# An antibody Fv against a DUF3127 domain from Bacteroidota

The surface covered by the binder in this study joined a short helical stretch, its flanking loops and several neighbouring strands, with a mixture of charged and nonpolar side chains. It belonged to a DUF3127 domain-containing protein from Bacteroidota. All structures and binding effects here were model predictions, and experiments might show otherwise.

Target sequence: MEIEGSVKLIFETQTFNSGFQKREFVITTKEQYPQDIKFELVKDRIDLVDAYNPGDDLKVHFNIRGNEYNGKYFVNLQAWRIEAIAPQAAEPVDFGSAGLPEEPPMADDGAEDDLPF

Starting Fv: VH: DVQLQESGPSLVKPSQTLSLTCSVTGDSITNDDWSWIRKFPGNRLEYMGYVDPDGSTSYNPSLKSRISITRDTSKNQYYLDLNSVTTEDTATYYCANLQLFYWGQGTLVTVSA VL: DIVLTQSPATLSVTPGNSVSLSCRASQSILAALHWYQQKSHESPRLLIKFAKKRASGIPSRFSGSGSGTDFTLSINSVETEDFGMYFCQQGLRTPYTFGGGTKLEIK

Predicted complex (target, then binder):
């Protein structure tokens, strides 16, 4: 699967005790109602995003990874390839959630705030 | 540990097809782009093309009419076919993964009558 | 195609001195520039990936800098094992391309 957007955030690499490494990044899609989509890079692919900076346009190739934990189901998007899109003289996208239409409310403000989903 | 090993004939006659095999161990060829690169006498390196996880290909436009890259996922191998070779195709041929920076040892192919 | 121009073509240096190798791209490649060393009868050895990040096992005397179109590989205190060919490679867009190389030789 693939999707296009602009880099919003690039997080630092996380290293686990086993030596497993994970790195996350966020793109903002270029549709009428832009969405912020988080991807993860694992193992040998954690450096793929190093070619890019916030505001750069790219195409992300990814797999959908589903998990179950305590009866809850989670989805992660695991990137395996990143491509640049031909540069445009477009203005940078806002680096926040600002200017988006109505955001849906969070499911519960005080619960599971340490879970990604 | 990922390893790549080229194999095939070291001598090919002009106008024939140059055919090489890359055997990959330590990773699946369905997980990434797998490339062919060649180095000419005089140290010029040329990217030839890759095969992607879906089996789709991308070729250097300079070779598009002559090049074919295929794969056999059951053997974890991918292949180069270069048609209608001339002495200008004499080079060391490498299989490689340019995202993860894996390279084979290279195999010299000489095109000579 | 994105053309990478390496200079100088040959660089003669006395061991112990420091050198800089240049790679210039015909258009911006962001930070998708990789540096390789290649000695006779060997495959390319990755030195620096993404302009600045040293590959595993590469001595700290090797460093990379630059972004966009102008990139530099620096070797502090060149050692006799460092002599050979150096190539830059852009990994931003297909067809991926390589520079013409810089030969590093003993003066």
């Amino acid at each position: 699967m693939e999707i296009e957007g602009s880099v919003k955030l690039i997080f630092e690499t996380q290293t686990f005790n086993s030596g497993f490494q994970k790195r996350e990044f966020v793109i903002t899609t270029k549709e009428q109602y832009p969405q912020d989509i988080k991807f993860e890079l694992v193992k040998d692919r954690i450096d793929l995003v190093d070619a890019y900076n916030p505001g750069d346009d790219l195409k992300v190739h990814f797999n959908i990874r589903g998990n179950e934990y305590n009866g809850k189901y989670f989805v992660n998007l695991q990137a395996w390839r990143i491509e640049a899109i031909a540069p445009q003289a477009a203005e940078p996208v806002d680096f926040g959630s600002a200017g988006l239409p109505e955001e849906p409310p969070m499911a519960d403000d005080g619960a599971e705030d340490d879970l990604p989903f | 540990d990922v390893q790549l090993q080229e194999s095939g004939p070291s001598l090919v006659k002009p106008s024939q097809t140059l055919s090489l095999t890359c055997s990959v161990t330590g990773d699946s060829i369905t997980n990434d782009d797998w490339s062919w690169i060649r180095k000419f006498p005089g140290n010029r390196l040329e990217y030839m093309g890759y095969v992607d996880p879906d089996g789709s290909t991308s070729y250097n436009p300079s070779l598009k009419s002559r090049i074919s890259i295929t794969r056999d996922t059951s053997k974890n191998q991918y292949y180069l076919d270069l048609n209608s070779v001339t002495t200008e195709d004499t080079a060391t041929y490498y299989c490689a993964n340019l995202q993860l920076f894996y390279w084979g040892q290279g195999t010299l192919v000489t095109v000579s009558a | 195609d994105i053309v990478l121009t390496q200079s100088p073509a040959t660089l003669s240096v006395t061991p112990g001195n420091s050198v800089s190798l240049s790679c210039r791209a015909s258009q911006s490649i962001l930070a998708a520039l990789h540096w390789y060393q290649q000695k006779s009868h060997e495959s390319p050895r990755l030195l620096i990936k993404f302009a600045k990040k040293r590959a595993s096992g590469i001595p700290s005397r090797f460093s990379g800098s630059g972004s966009g179109t102008d990139f530099t590989l620096s070797i502090n205190s060149v050692e006799t094992e460092d002599f050979g060919m150096y190539f830059c490679q852009q990994g931003l867009r297909t067809p991926y391309t390589f520079g013409g190389g810089t030969k590093l030789e003993i003066k």

Residues were numbered sequentially along each chain, and those without a heavy-chain or light-chain label belong to the target. Each candidate was compared with the parent sequence, the best design up to that point. The starting Fv had no reliably modelled binding position.

## Heavy-chain D32E and Y102N, light-chain A31Y

Predicted affinity decreased with heavy-chain D32E and Y102N and light-chain A31Y. These lengthened an acid in CDR-H1, removed a ring from CDR-H3 and added one to CDR-L1. Neither parent nor candidate docked convincingly, so contacts offered no explanation.

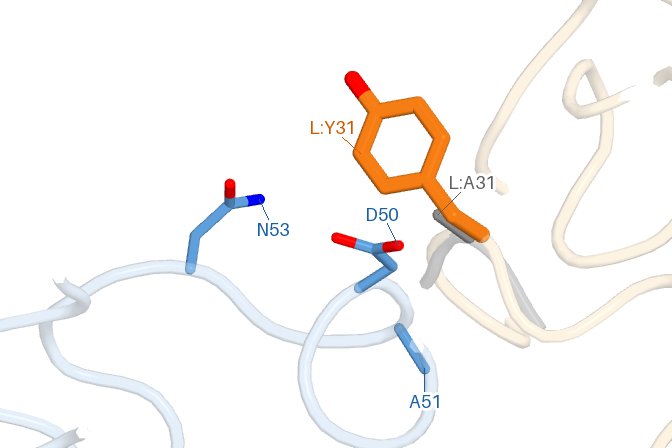
Light-chain A31Y near target D50, A51 and N53, with the old side chain gray, the new one orange and target residues blue. Here and below, any dashes link polar atoms that lie close in one sampled model; a bond that most other predictions lack is treated as absent in the text.

## Heavy-chain D32N and D54E

Heavy-chain D32N and D54E were together predicted to be beneficial, and a defined complex emerged. In CDR-H1, the neutral amide of heavy-chain N32 hydrogen-bonded to R45 in the target helix. In CDR-H2, heavy-chain E54 bonded to the backbone of M1, perhaps helped by its extra methylene. Both mutations entered the parent sequence.

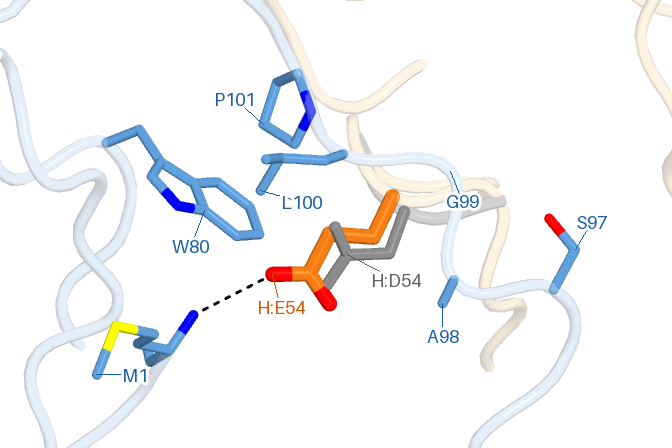
Heavy-chain D54E with target M1, W80 and S97 to P101, the old binder laid onto the new pose.

## Heavy-chain P53I, light-chain A31G and L92V

With heavy-chain P53I and light-chain A31G and L92V, computed binding went up. Heavy-chain I53 lay against W80, as the proline had. Light-chain A31 had only grazed D50 and A51, whereas glycine formed a backbone-to-backbone hydrogen bond with A51. In CDR-L3, light-chain V92 gave up the leucine's contact with Y52, kept A84 and bonded to its backbone.

Smaller side chains plausibly let the main chains approach. The binder shifted, gaining contacts with W80, D56 and L48 while heavy-chain Y50 lost a hydrogen bond to R81. All three mutations were carried forward.

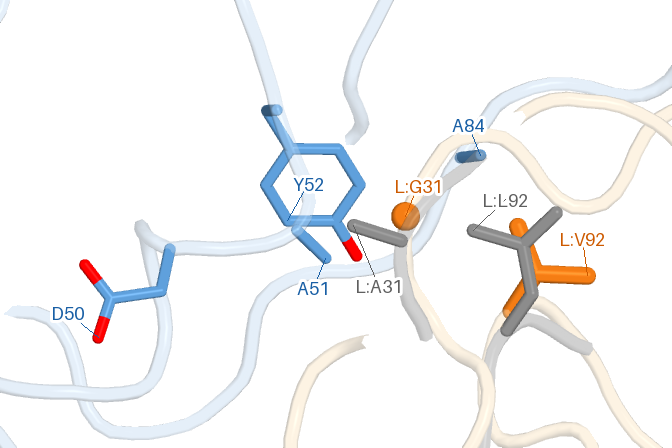
Light-chain L92V and A31G beside target D50, A51, Y52 and A84.

## Heavy-chain N32W, light-chain K53H

Heavy-chain N32W with light-chain K53H was predicted to be strongly deleterious, and no dependable complex remained. The asparagine had bonded to R45, and the CDR-L2 lysine had formed salt bridges with D47 and D50. Histidine, shorter and mostly uncharged, was probably a poor partner for those acids, although the bulky tryptophan could also have contributed.

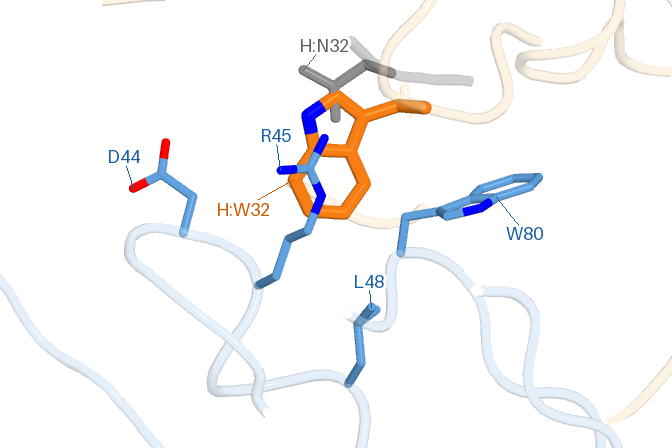
Heavy-chain N32W with target D44, R45, L48 and W80.

## Heavy-chain S58N, light-chain I29V, L30F and R54L

Combining heavy-chain S58N with light-chain I29V, L30F and R54L increased predicted affinity. Only light-chain position 30, in CDR-L1, made lasting contact with the target. Leucine had rested on Y52 and D56, and the broader phenylalanine ring also reached A84. Light-chain K53 additionally settled against D50. The ring was a plausible source of the gain, though it was not tested alone, and all four mutations joined the parent sequence.

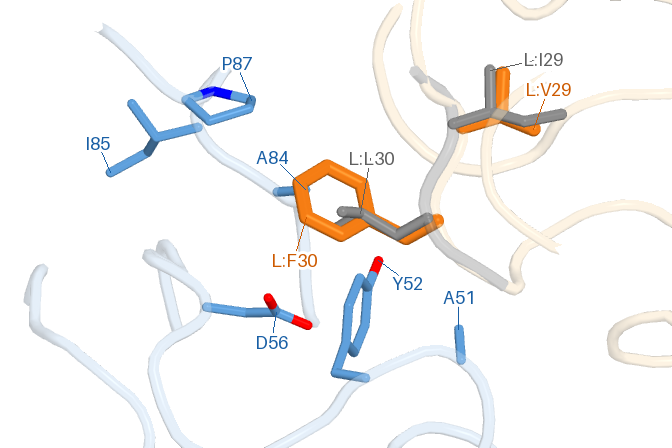
Light-chain L30F and I29V near target A51, Y52, D56, A84, I85 and P87.

## Heavy-chain D33N, D52L and Q99F

Computed binding went down sharply with heavy-chain D33N, D52L and Q99F, and the docking became unreliable. All three original residues had contacted W80. Heavy-chain D33 had also formed a salt bridge with R81, while heavy-chain Q99 in CDR-H3 had touched L48 and R81 and bonded to the W80 backbone. Asparagine lacked the charge for that bridge, and phenylalanine had no polar group for that bond.

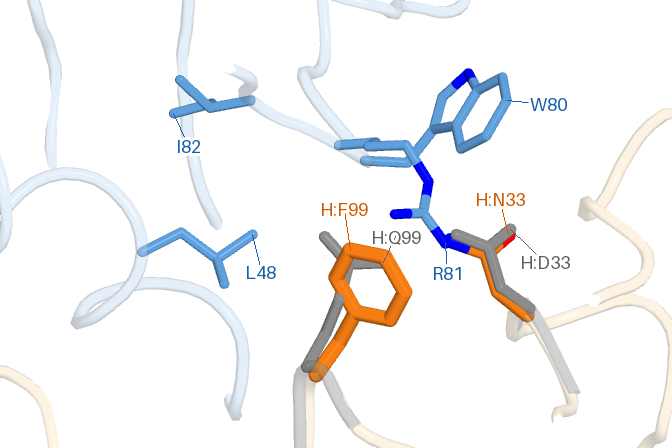
Heavy-chain D33N and Q99F with target L48, W80, R81 and I82, the variant laid onto the earlier pose.

## Heavy-chain D52W and L100E, light-chain R93G

Heavy-chain D52W and L100E with light-chain R93G caused a large decrease in predicted affinity, leaving no credible placement. In the parent, heavy-chain D52 had touched W80, heavy-chain L100 had covered D44 and R45, and light-chain R93 had met A86. Crowding at W80 or a new acid beside D44 might have been responsible.

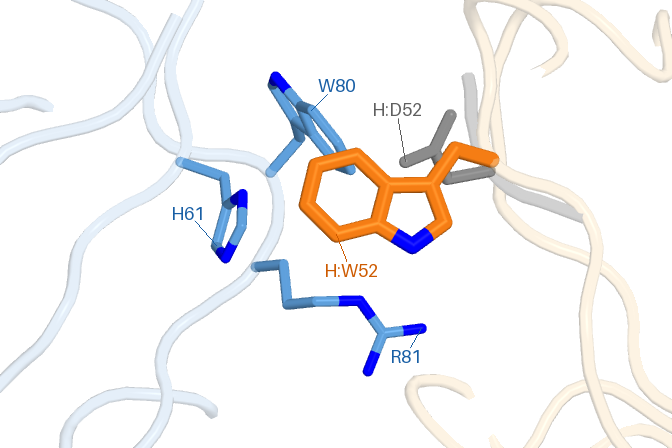
Heavy-chain D52W near target H61, W80 and R81, the variant laid onto the earlier pose.

## Heavy-chain N32W and Q99Y, light-chain K49R and R93M

The candidate with heavy-chain N32W and Q99Y and light-chain K49R and R93M lost much computed binding and docked differently. Heavy-chain W32 lay on D44 and R45 without the former hydrogen bond. Heavy-chain Y99 kept L48 but lost R81 and the bond to W80, suggesting that rings substituted poorly for these amides. Light-chain R49, in the framework, preserved the salt bridge to D47, while light-chain M93 left A86 and only brushed P87.

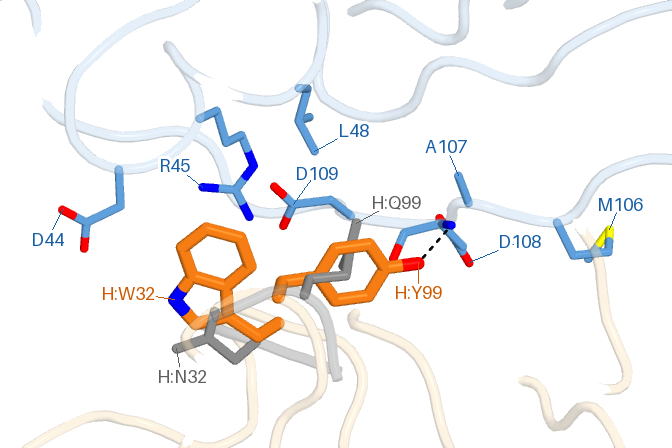
Heavy-chain Q99Y and N32W with target D44, R45, L48 and M106 to D109, the old binder laid onto the new pose.

## Heavy-chain N32D and Q99N

Predicted affinity decreased steeply with heavy-chain N32D and Q99N, even though the aspartate turned a hydrogen bond with R45 into a salt bridge. Heavy-chain N99, one methylene shorter than glutamine, lost W80 and R81 and scarcely reached L48. As the binder shifted, heavy-chain D52 and E54 also left W80, and the M1 bond disappeared. New contacts with R81 and D47 apparently could not compensate.

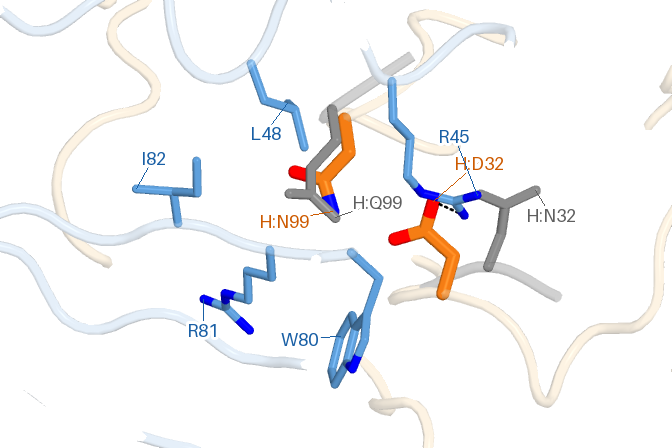
Heavy-chain Q99N and N32D beside target R45, L48, W80, R81 and I82.

## Light-chain G31N, F50L and V92M

Light-chain G31N, F50L and V92M were predicted to be highly deleterious, and the model no longer placed the Fv with confidence. Light-chain F50 in CDR-L2 had spanned D47, L48, D50 and A51, a stretch of helix that leucine might cover less well. The other mutations enlarged the residues whose backbones had bonded to A51 and A84.

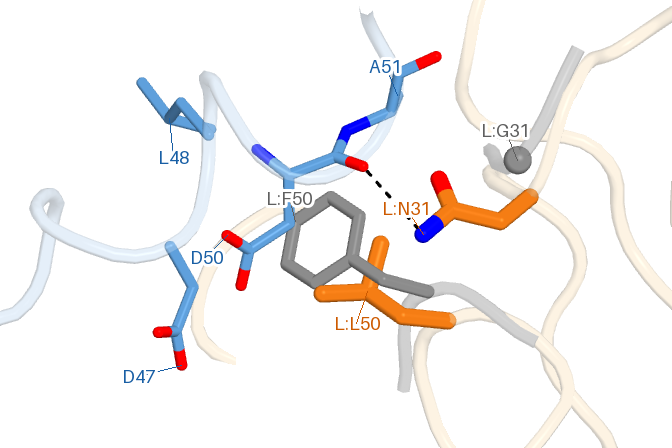
Light-chain F50L and G31N against target D47, L48, D50 and A51.

## Heavy-chain T57L, light-chain T94A

Computed binding went up with heavy-chain T57L and light-chain T94A. Neither threonine had steadily contacted the target. The CDR-H2 leucine did not either, and the CDR-L3 alanine only skimmed E83. Nearby, however, light-chain R93 gained a hydrogen bond to the A84 backbone and light-chain Y96 gained one to E83. The effect therefore seemed indirect, perhaps a better seating of CDR-L3. Both mutations were kept in the parent sequence.

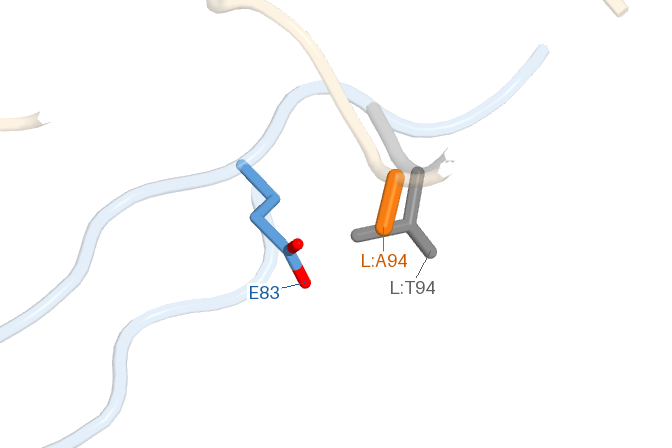
Light-chain T94A next to target E83.

## Heavy-chain E54I, light-chain G31S, F50Y and K53H

Heavy-chain E54I with light-chain G31S, F50Y and K53H greatly decreased predicted affinity. Heavy-chain I54 stayed on W80 but lost the M1 bond. Light-chain S31 retained the backbone bond to A51, so glycine was not essential for it. Light-chain Y50 lost L48, and light-chain H53 lost the salt bridges to D47 and D50, plausibly a major cost. The heavy chain gained L48 but shed contacts with R45, W80 and R81.

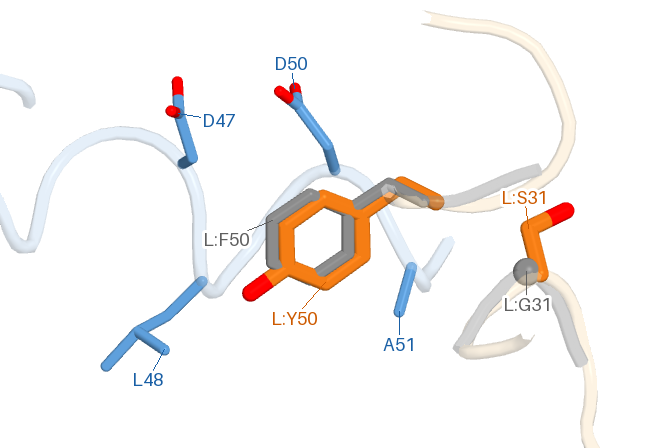
Light-chain F50Y and G31S with target D47, L48, D50 and A51.

## Heavy-chain Y50E, light-chain F30L

Pairing heavy-chain Y50E with light-chain F30L sent computed binding far down. In CDR-H2, glutamate formed a salt bridge with R81, where the tyrosine had lain against it. Light-chain L30 kept Y52 and D56 but lost A84. Heavy-chain D33 left W80, and the hydrogen bonds from heavy-chain Q99 to W80 and light-chain Y96 to E83 vanished. An added ion pair seemed a poor exchange for these aromatic rings.

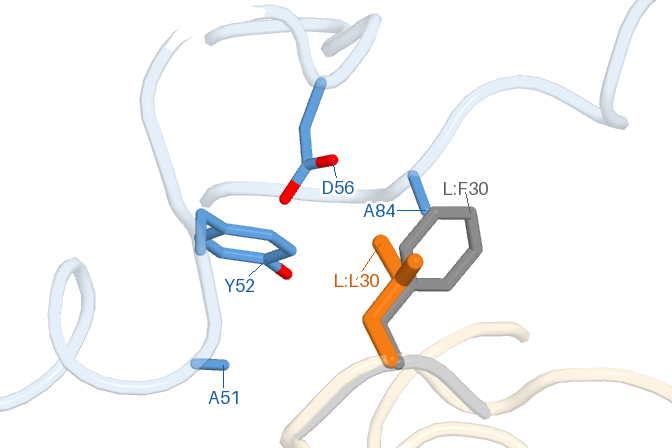
Light-chain F30L near target A51, Y52, D56 and A84, the old binder laid onto the new pose.

## Heavy-chain L100G, light-chain V92I

Heavy-chain L100G with light-chain V92I was predicted to be roughly neutral, and the parent sequence stayed. Glycine gave up R45 and most contact with D44. Isoleucine added Y52 but lost the backbone bond to A84. Elsewhere, new hydrogen bonds to D44 and R81 may have offset lost contacts with M1, W80 and R81, and the approach of heavy-chain D27 to the like-charged D44.

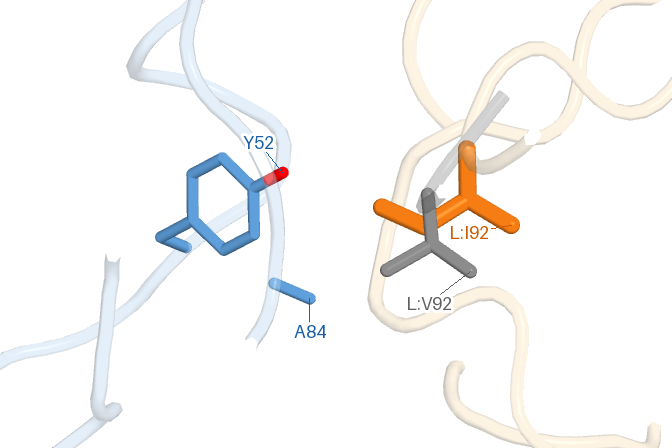
Light-chain V92I beside target Y52 and A84.

## Heavy-chain Y50V, light-chain F30N and R93Y

A large decrease in predicted affinity followed heavy-chain Y50V and light-chain F30N and R93Y. The valine hardly reached R81, and the asparagine retained Y52 but lost D56 and A84. Light-chain Y93 lay on A84 and A86 in place of the hydrogen bond to A84. Heavy-chain Q99 and light-chain Y96 also lost their bonds to W80, R81 and E83, suggesting that the removed rings had helped position their neighbours.

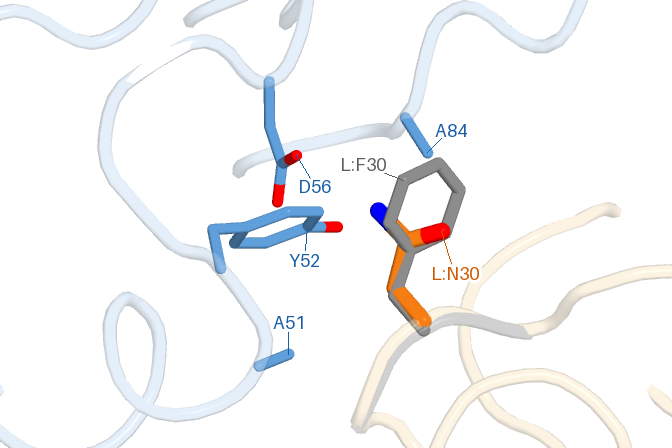
Light-chain F30N with target A51, Y52, D56 and A84.

## Heavy-chain D52R and I53V, light-chain F50Y

Heavy-chain D52R and I53V with light-chain F50Y were predicted to be severely deleterious. Heavy-chain R52 lost the aspartate's contact with W80 and put positive charge near R81, probably causing repulsion. Heavy-chain V53 still met W80, while light-chain Y50 again missed L48. The binder shifted, losing the M1 bond and bringing light-chain K53 near the like-charged R23.

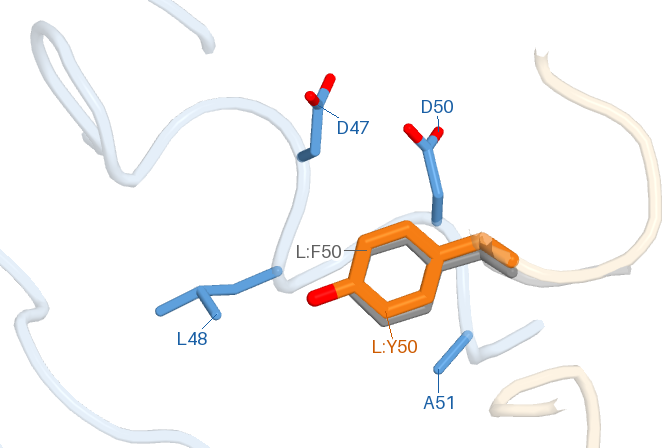
Light-chain F50Y with target D47, L48, D50 and A51, the old binder laid onto the new pose.

## Heavy-chain Y50I, E54R and L100F

With heavy-chain Y50I, E54R and L100F, computed binding went down substantially. The isoleucine lost R81, while the phenylalanine covered D44 and R45 as leucine had. The arginine kept W80, touched E102 and traded the M1 bond for a salt bridge with E2, but it also approached R81. Heavy-chain D52 gained a salt bridge to R81 in the shifted complex, yet it and heavy-chain D33 both left W80. The extra ion pairs apparently did not repay these losses.

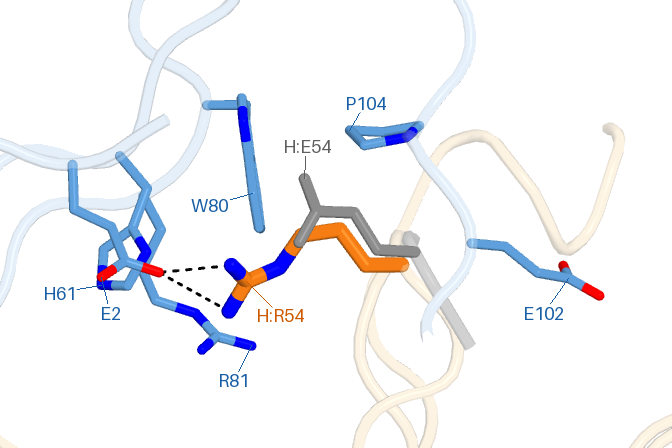
Heavy-chain E54R with target E2, H61, W80, R81, E102 and P104, the old binder laid onto the new pose.

## What the target wanted from a binder

The best design was the parent sequence established by heavy-chain T57L and light-chain T94A. Its predicted binding far exceeded that of the start, with moderate confidence in the modelled interface.

Final Fv: VH: DVQLQESGPSLVKPSQTLSLTCSVTGDSITNNDWSWIRKFPGNRLEYMGYVDIEGSLNYNPSLKSRISITRDTSKNQYYLDLNSVTTEDTATYYCANLQLFYWGQGTLVTVSA VL: DIVLTQSPATLSVTPGNSVSLSCRASQSVFGALHWYQQKSHESPRLLIKFAKKLASGIPSRFSGSGSGTDFTLSINSVETEDFGMYFCQQGVRAPYTFGGGTKLEIK

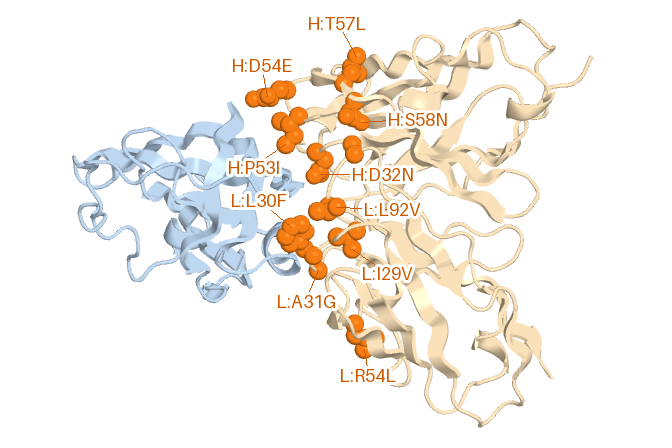
The final complex, with the target pale blue, the binder pale orange and side chains differing from the start as orange spheres.

Because mutations came in groups, single-position preferences remained inferences. Around W80 and R81, the predictions favored an acid at heavy-chain D33, a ring at heavy-chain Y50, and heavy-chain D52, I53 and E54 against the indole, with the glutamate also reaching M1. Heavy-chain Q99 supplied an amide long enough to bond to the W80 backbone, and heavy-chain N32 a compact polar partner for R45.

Along the helix, the predictions favored positive light-chain K49 and K53 opposite D47 and D50, and a nonpolar ring at light-chain F50. Light-chain F30 spanned Y52, D56 and A84, the small light-chain G31 and V92 made backbone bonds to A51 and A84, and light-chain Y96 bonded to R81 and E83.

The predictions disfavored candidates that placed positive charge near R81, replaced heavy-chain Q99 or light-chain K53, or removed the rings at heavy-chain Y50 and light-chain F30 and F50. New salt bridges did not rescue computed binding when the surrounding packing and hydrogen bonds were lost.